The target was profilin from Saccharomyces cerevisiae.

Target sequence: MSWQAYTDNLIGTGKVDKAVIYSRAGDAVWATSGGLSLQPNEIGEIVQGFDNPAGLQSNGLHIQGQKFMLLRADDRSIYGRHDAEGVVCVRTKQTVIIAHYPPTVQAGEATKIVEQLADYLIGVQY

Starting antibody Fv, with heavy (HC) and light (LC) chains each numbered sequentially: VH: QVQLVQSGAEVKKPGASVKVSCKASGYTFTLYPINWMRQAPGQGLEWMGWIFPLFKYPTYADKFQGRVTFTLDTSISTAYMELSRLRSDDTAVYYCAREQGPPTGGLDYWGQGTLVTVSS VL: DVVMTQSPLSLPVTLGQPASISCRSSQSVLHGNGKDRLHWYLQKPGQSPQLLIYLATKRASGVPDRFSGSGSGTDFTLKISRVEAEDVGVYYCMQSFFVKATFGQGTKLEIK

Co-folded model of the target and the binder:
Amino acid sequence: MSWQAYTDNLIGTGKVDKAVIYSRAGDAVWATSGGLSLQPNEIGEIVQGFDNPAGLQSNGLHIQGQKFMLLRADDRSIYGRHDAEGVVCVRTKQTVIIAHYPPTVQAGEATKIVEQLADYLIGVQY
Amino acid sequence: QVQLVQSGAEVKKPGASVKVSCKASGYTFTLYPINWMRQAPGQGLEWMGWIFPLFKYPTYADKFQGRVTFTLDTSISTAYMELSRLRSDDTAVYYCAREQGPPTGGLDYWGQGTLVTVSS
Amino acid sequence: DVVMTQSPLSLPVTLGQPASISCRSSQSVLHGNGKDRLHWYLQKPGQSPQLLIYLATKRASGVPDRFSGSGSGTDFTLKISRVEAEDVGVYYCMQSFFVKATFGQGTKLEIK
Repeated sequence: MSWQAYTDNLIGTGKVDKAVIYSRAGDAVWATSGGLSLQPNEIGEIVQGFDNPAGLQSNGLHIQGQKFMLLRADDRSIYGRHDAEGVVCVRTKQTVIIAHYPPTVQAGEATKIVEQLADYLIGVQY
Repeated sequence: QVQLVQSGAEVKKPGASVKVSCKASGYTFTLYPINWMRQAPGQGLEWMGWIFPLFKYPTYADKFQGRVTFTLDTSISTAYMELSRLRSDDTAVYYCAREQGPPTGGLDYWGQGTLVTVSS
Repeated sequence: DVVMTQSPLSLPVTLGQPASISCRSSQSVLHGNGKDRLHWYLQKPGQSPQLLIYLATKRASGVPDRFSGSGSGTDFTLKISRVEAEDVGVYYCMQSFFVKATFGQGTKLEIK
């Protein structure tokens, strides 16, 4: 299975419409589906936010230029919301998974499938 | 200890369908994707697609899109490949194979193969 | 689709001599994590394929060290330092970089 298949599988669930997998440091894109592409400062803020959420707490989470209100930020998970749409960011041992869900999807459904993929990758040391 | 055991050979007429089973043992079935390949007589290996047990979301090669279906029964650690509207050029040995535990894409264990013969 | 081209397609070899098989992909299979997603399989007569080399250079469990893989990006080579009778069969390269994997045509290794 290619790395691209993981992001295609996320979209295939119908619970997210865009997904990207970065290296844990955020310096390389490993896979992307649905056209989710972050600016360097956006991915940098997310990566730093897992270790120190203060910047995200102060300035919000930015994805493709859109500001999302920060709902959660800890060492593994960062969630953001704008109106009825949102983003889910989850860090594994070697990756950061980032997915967007449209207004037609419940936030809990999107977070569930992204966290499940993260659990799988952590279980295989990724 | 890891083993993939496929269902037996089948003879089919054109227009029929075939469903090949692949029973896994010796590992945690849900942690490893299953790929399907075929090999026509005297020909090379052809990738048909794969399925990831986590989301049960299959990916198919373009050539088989619309004719092939991959399913899983995780309660019995079994994968299935169903190919419909069979033609004589679907005569082949069909293989299931497991991917390695780390997500490398390498296929480390293969079933014994299932000969499907399509003849009028 | 990504085309994998093997060369040669038929490889007669004298026992104890080296053998070399080329695999070229129509597009780079080097992933952003630094790994070439290129694998080699051997199908011995009457058997299922078996994994020899994964990620271009890594030997699968139980594979003798006379087998080695090299290359990056689009050009890959499988080498057998000294061919033995048990090495007879068809060798395939496969890429797993793109969502739709593809195999090379196969290289039939025979003892002359």

None of these binders was made or assayed, and all structures and binding effects are predictions.

## Step 1

With HC W50→Y/E99→F, the design was expected to bind about as well as the start, which remained the reference (the best design so far). In CDR-H2, tyrosine kept tryptophan's contact with target M1 and traded packing on A5 for a hydrogen bond to N9. In CDR-H3, phenylalanine still lay against target M1 but could not replace glutamate's hydrogen bond to its backbone.

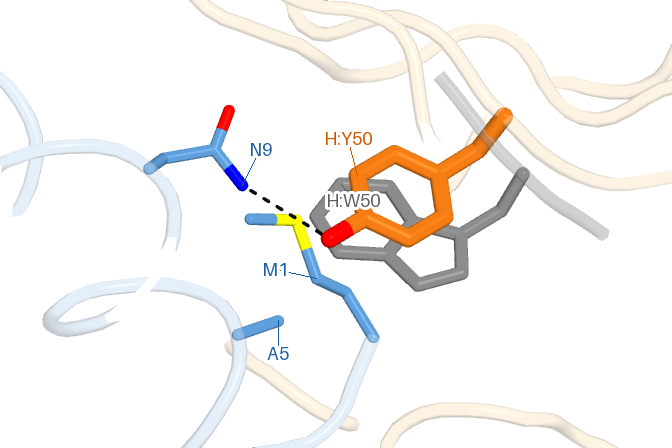
HC W50→Y beside target M1, A5 and N9, with the old side chain gray, the new one orange and target residues blue. Dashes in these pictures mark polar contacts in a single prediction; the text counts only contacts that most of the models share.

## Step 2

HC E99→P/G105→S with LC H31→G/R37→Y was expected to give a weaker binder. HC E99 and LC R37 gave up their hydrogen bonds to the target M1 backbone, and glycine removed the CDR-L1 histidine's contacts with target W3 and W30. LC Y37 gained a hydrogen bond to W3, which apparently did not compensate.

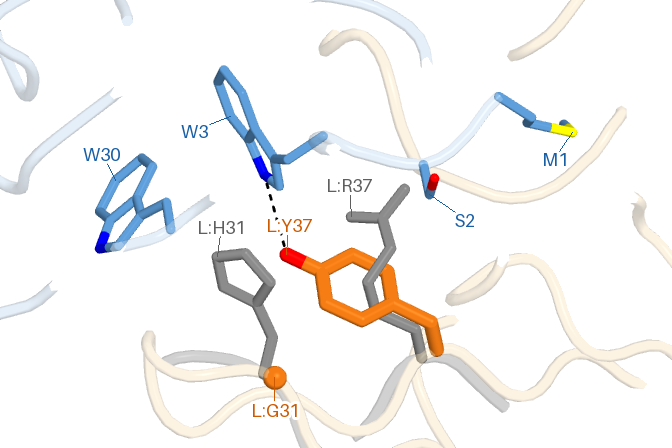
LC R37→Y/H31→G with target M1, S2, W3 and W30.

## Step 3

The single swap LC N33→D was predicted to weaken binding. Both side chains rested on target W30, but LC R37 lost its hydrogen bond to target M1, while new bonds formed to Y126 and S2. These mixed changes did not clearly explain the cost of adding a negative charge to CDR-L1.

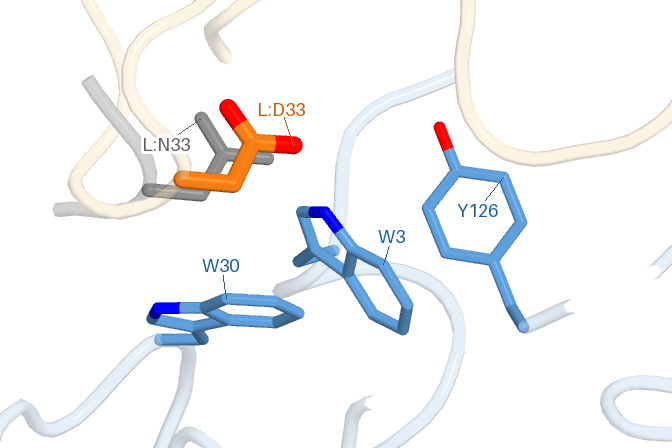
LC N33→D near target W3, W30 and Y126.

## Step 4

A much weaker binder was expected from HC L54→K/Y57→F/E99→S with LC F98→Q. HC L54 had covered target Q116, L117 and Y120, whereas lysine reached only Q116. Serine lost the hydrogen bond to target M1, and HC F55 slipped off N9, L10 and T13. Reduced CDR-H2 packing on the helices may have contributed, though no swap was isolated.

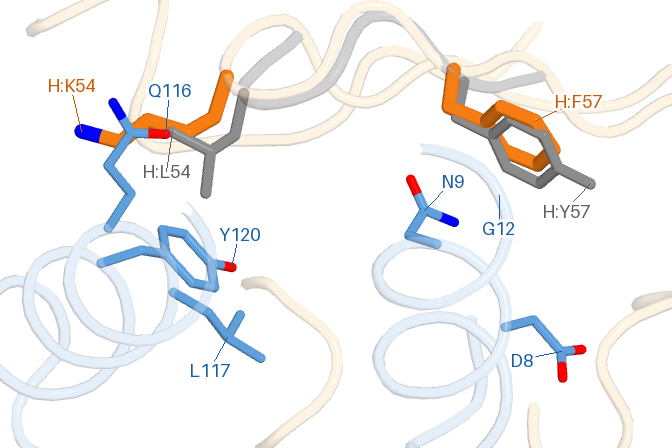
HC Y57→F/L54→K with target N9, G12, Q116, L117 and Y120.

## Step 5

The LC H31→G/R37→H variant was expected to be a weaker binder. Neither new residue held a stable contact, so these CDR-L1 positions lost their packing on target W3 and W30 and their hydrogen bonds to the W30 and M1 backbones. Removing both attachments together probably accounted for the decline.

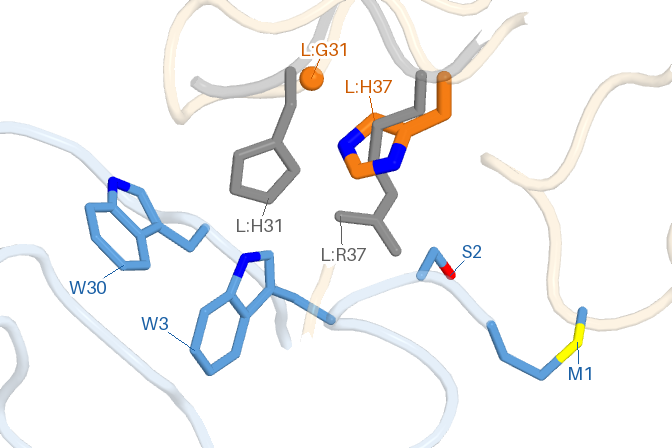
LC H31→G/R37→H beside target M1, S2, W3 and W30.

## Step 6

HC Y57→F left predicted binding essentially unchanged and was not kept. Either ring lay against target N9 and G12, suggesting that the tyrosine hydroxyl added little here.

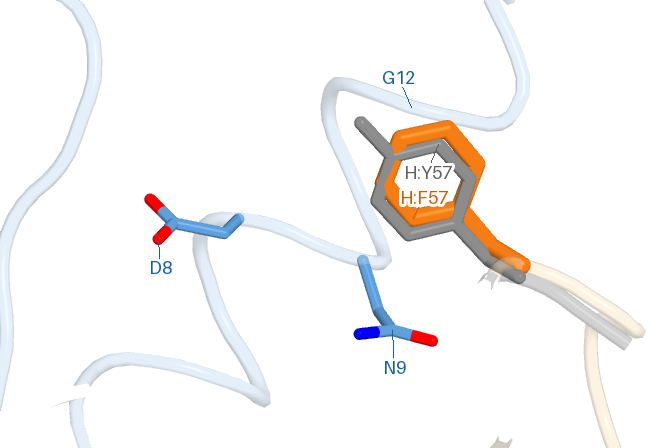
HC Y57→F with target D8, N9 and G12.

## Step 7

LC R37→Y was expected to make a slightly stronger binder, which became the reference. Arginine had hydrogen-bonded to the target M1 backbone. Tyrosine instead both packed against and hydrogen-bonded to target W3, and HC T104 settled onto M1 and S2. A ring bearing a hydroxyl plausibly suited the tryptophan, which the shorter histidine of step 5 had not engaged.

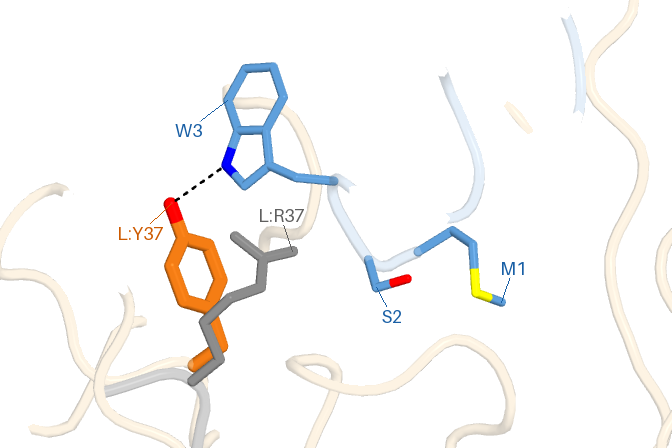
LC R37→Y near target M1, S2 and W3.

## Step 8

HC F55→L/P58→K with LC N33→D/F97→V was expected to yield a stronger binder, and all four swaps were carried forward. HC L55 sat on target Q116 and L117, a narrower patch than phenylalanine had covered. HC K58 made a backbone hydrogen bond to target N9, perhaps because replacing proline freed the main chain. LC V97, like its predecessor, only grazed target S2.

LC D33, unfavorable alone in step 3, now hydrogen-bonded to target W3. Its effect may have depended on its neighbors, but the gain could not be assigned to one swap.

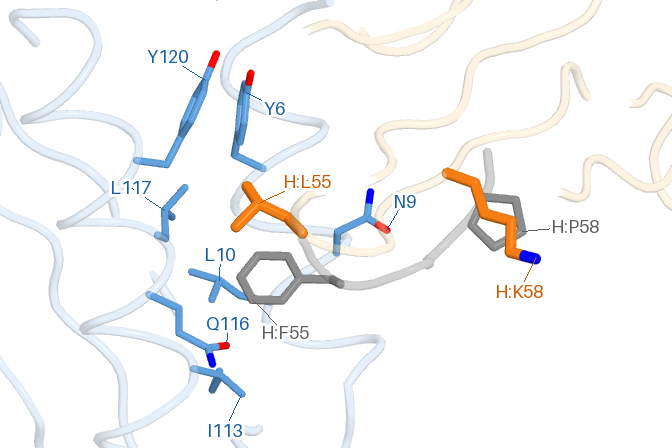
HC F55→L/P58→K with target N9, L10, I113, Q116 and L117.

## Step 9

Neither stronger nor weaker binding was expected from HC K58→I with LC H31→G, so the reference stood. The backbone bond to target N9 disappeared, as did the histidine's contacts with W3 and W30. HC L31 gained packing and a backbone hydrogen bond to target Y120, possibly offsetting these losses.

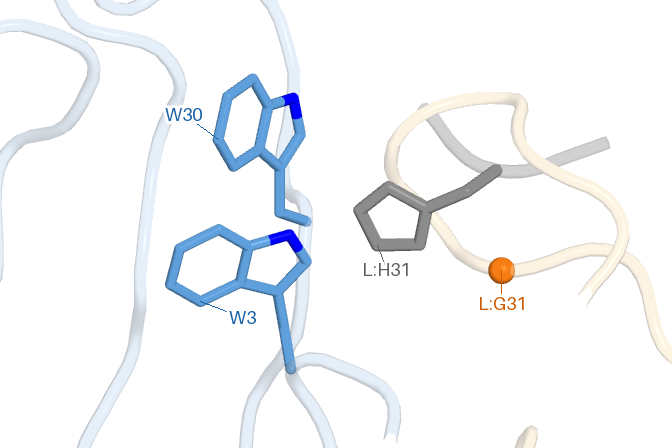
LC H31→G beside target W3 and W30.

## Step 10

Combining HC K58→Y with LC G32→L was expected to produce a weaker binder. Tyrosine did not preserve the backbone bond to target N9. Leucine packed against target W30, but the adjacent LC H31 lost its packing on W3 and W30, suggesting that the added bulk shifted how CDR-L1 sat.

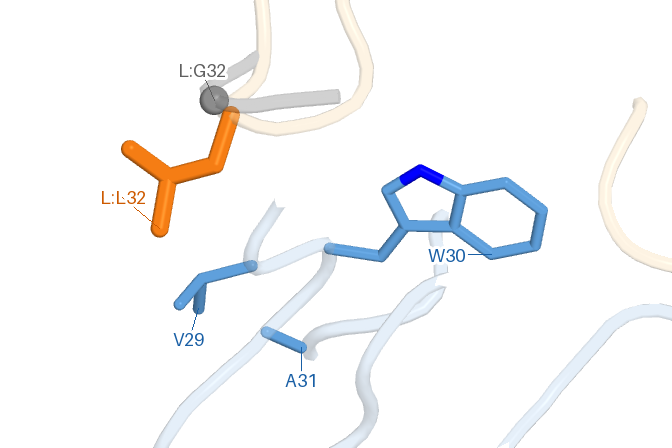
LC G32→L near target V29, W30 and A31, with the old binder overlaid on the new pose.

## Step 11

On its own, LC K100→Y was expected to give a slightly weaker binder. The CDR-L3 lysine had made no lasting contact, and tyrosine only brushed target M1. The cost may have been indirect: HC L55 left target L117 and HC K58 lost its bond to N9, although HC Y57 gained bonds to the N9 and G12 backbones.

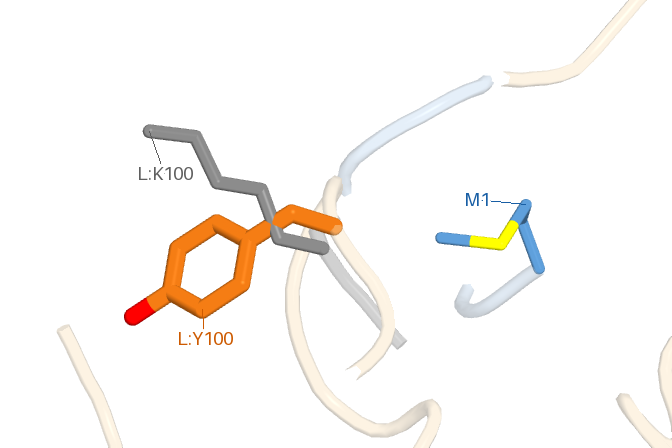
LC K100→Y with target M1.

## Step 12

HC L31→W with LC V99→M was predicted to bind comparably to the reference and was not retained. In CDR-H1, tryptophan spread over target Y120, G123 and V124, where leucine had merely skimmed Y120. In CDR-L3, methionine kept the backbone bond to target S2 and moved its packing from Q4 to D8. The larger side chains brought no evident net benefit.

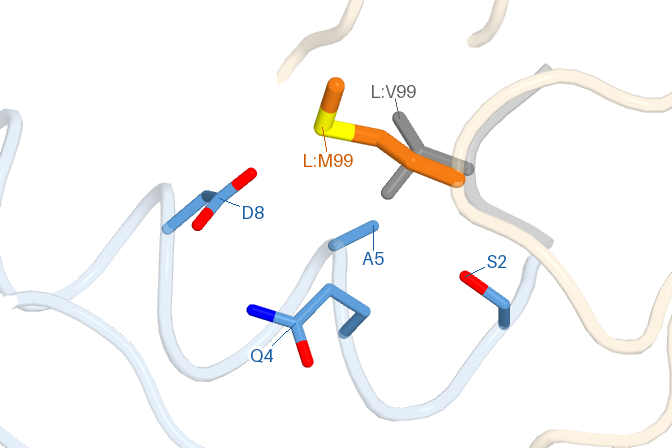
LC V99→M among target S2, Q4, A5 and D8.

## Step 13

A slightly stronger binder was expected from HC L54→K with LC H31→G, and this became the reference. Lysine kept leucine's packing on target Y120, presumably through its aliphatic stem. Glycine gave up target W3 and W30, while HC L31 gained packing and a backbone bond to Y120, as in step 9. Both swaps had appeared in unfavorable combinations earlier, so their value probably depended on the surrounding residues.

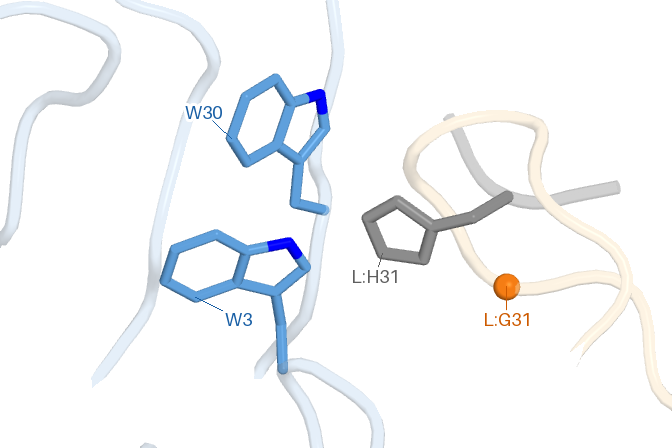
LC H31→G with target W3 and W30.

## Step 14

HC Y57→F/E99→G with LC S96→A/V99→T made no appreciable difference to expected binding, and the reference was unchanged. Glycine lost glutamate's hold on target M1, whereas phenylalanine added contact with L10 and threonine hydrogen-bonded to D8. LC A96 kept the bond to target S2, which involved only main-chain atoms.

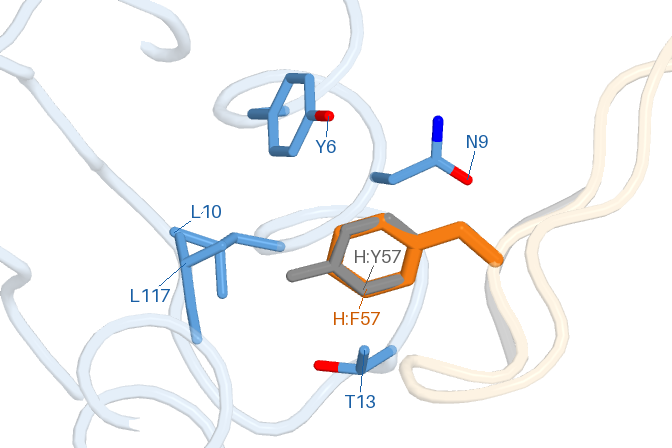
HC Y57→F near target Y6, N9, L10, T13 and L117.

## Step 15

The HC L55→S/P103→H variant was expected to be a far weaker binder. HC L55 had packed against target Y6, L117 and Y120, and HC P103, in CDR-H3, against S2, W3 and Y6. The new complex could not be modelled reliably, so its contacts were unknown. Serine may have removed needed hydrophobic surface, or histidine may have disrupted the loop's fit.

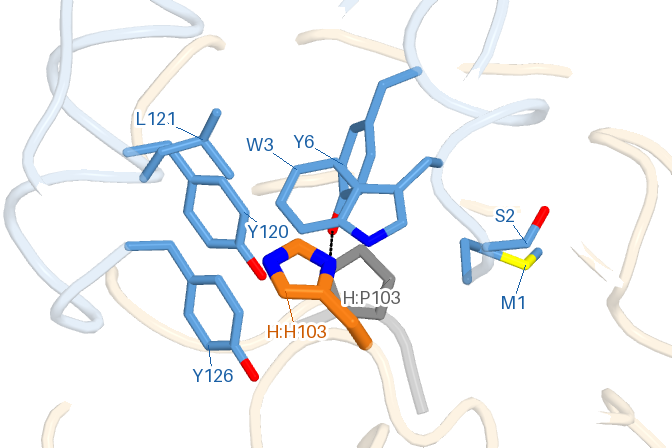
HC P103→H with target S2, W3, Y6, Y120, L121 and Y126.

## Step 16

HC W50→Y with LC A101→V was expected to be an equivalent binder and was not carried forward. As in step 1, tyrosine exchanged packing on target A5 for a hydrogen bond to N9 while staying on M1, suggesting that either aromatic residue could serve. Valine lost alanine's marginal contact with target M1.

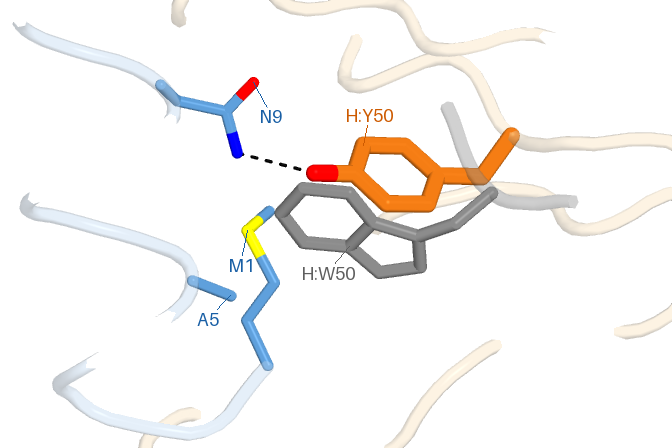
HC W50→Y beside target M1, A5 and N9.

## Step 17

Predicted binding held steady with HC G105→M and LC K35→L, leaving the reference in place. Methionine found no stable partner, and leucine could not make the CDR-L1 lysine's hydrogen bond to target Y126. The HC P102 backbone bonded to Y126 instead, which may have compensated.

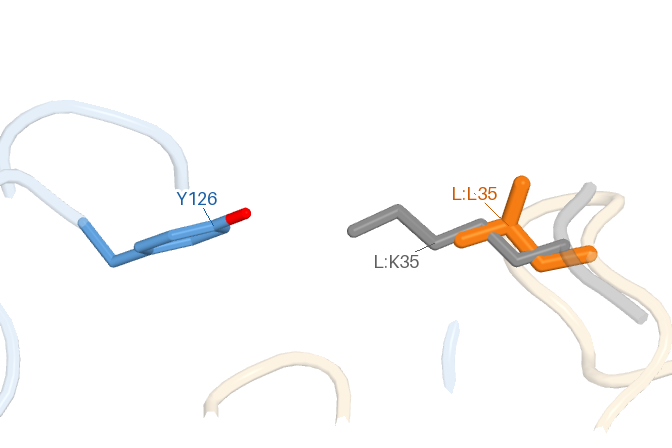
LC K35→L with target Y126.

## Step 18

A binder of similar strength was expected from HC F52→L/E99→P, which was not kept. Leucine preserved the CDR-H2 contacts with target Y6 and Y120, so an aromatic ring seemed unnecessary. Proline lost the hydrogen bond to target M1 but still packed against it, joined by HC P33 and N35.

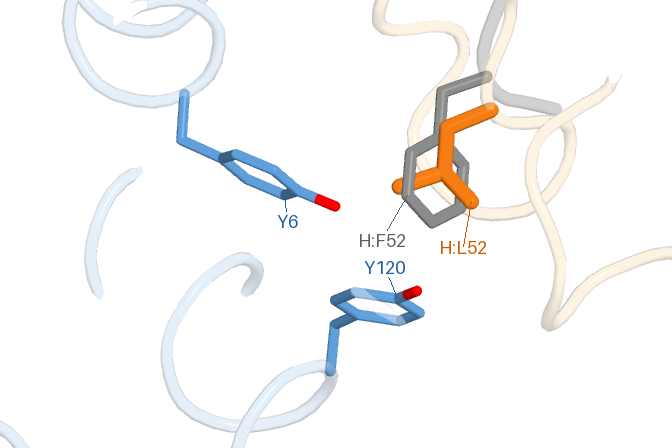
HC F52→L near target Y6 and Y120.

## Step 19

HC F52→L with LC K100→Y was expected to be a stronger binder and became the reference. Leucine again lay against target Y6 and Y120, and tyrosine only grazed M1. Elsewhere, HC L31, W50 and L55 gained packing on target V124, Y6 and Q116, respectively, while some packing on M1 and S2 was lost. Since steps 11 and 18 had brought no gain, the benefit may have come from a joint adjustment of the fit.

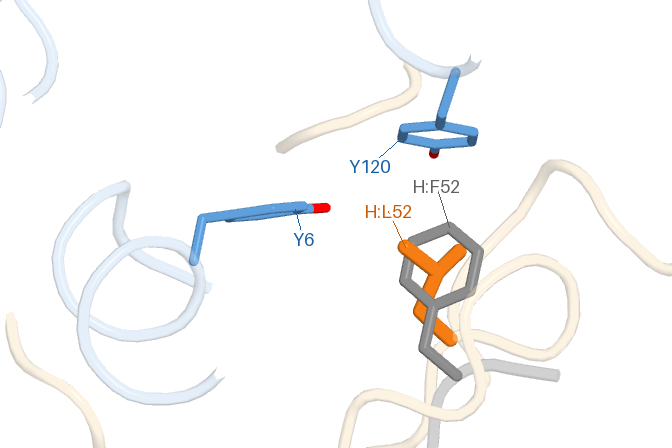
HC F52→L with target Y6 and Y120.

## The resulting design

The step 19 variant was the best overall and was expected to be a much stronger binder than the start, with a confidently modelled interface. It carried HC F52→L/L54→K/F55→L/P58→K and LC H31→G/N33→D/R37→Y/F97→V/K100→Y.

Final sequence: VH: QVQLVQSGAEVKKPGASVKVSCKASGYTFTLYPINWMRQAPGQGLEWMGWILPKLKYKTYADKFQGRVTFTLDTSISTAYMELSRLRSDDTAVYYCAREQGPPTGGLDYWGQGTLVTVSS VL: DVVMTQSPLSLPVTLGQPASISCRSSQSVLGGDGKDYLHWYLQKPGQSPQLLIYLATKRASGVPDRFSGSGSGTDFTLKISRVEAEDVGVYYCMQSVFVYATFGQGTKLEIK

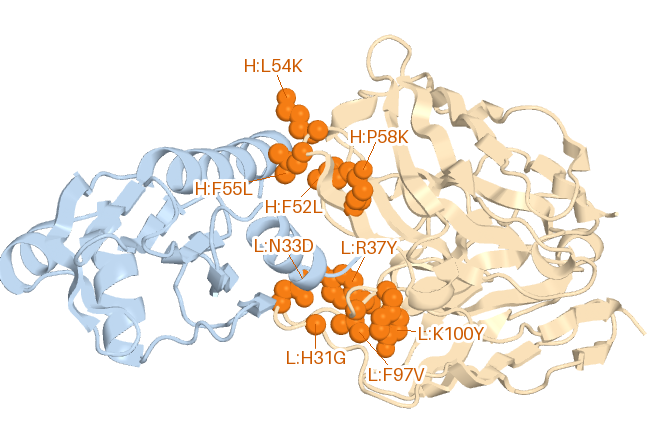
The whole final complex, with the target pale blue, the binder pale orange and side chains that differ from the start as orange spheres.

## What the predictions favored

On the helical face around target Y6, L117 and Y120, the predictions favored compact hydrophobic residues: leucines at HC 52 and 55 and proline at HC 103. Aromatic residues suited HC 50, against target M1, and HC 57, against N9, with some freedom in the choice of ring.

Near target W3, tyrosine at LC 37 gave the only predicted gain from a lone swap, a slight one, although LC D33 held the light chain's contact with W3 in the final model. Main-chain hydrogen bonds completed the interface, from HC L31, K58 and P103 to target Y120, N9 and Y6, respectively, and from LC S96 and V97 to target S2. The side-chain bonds of HC E99 and LC K35 appeared replaceable.

The predictions most disfavored polar replacements at HC 55 and 103 together, and the combination that loosened CDR-H2 from the helices. They also went against stripping the contacts of LC 31 and 37 at once, placing LC D33 alongside R37, and pairing added bulk at LC 32 with tyrosine at HC 58. Several swaps fared differently in different backgrounds, so the favored residues were best understood as a set.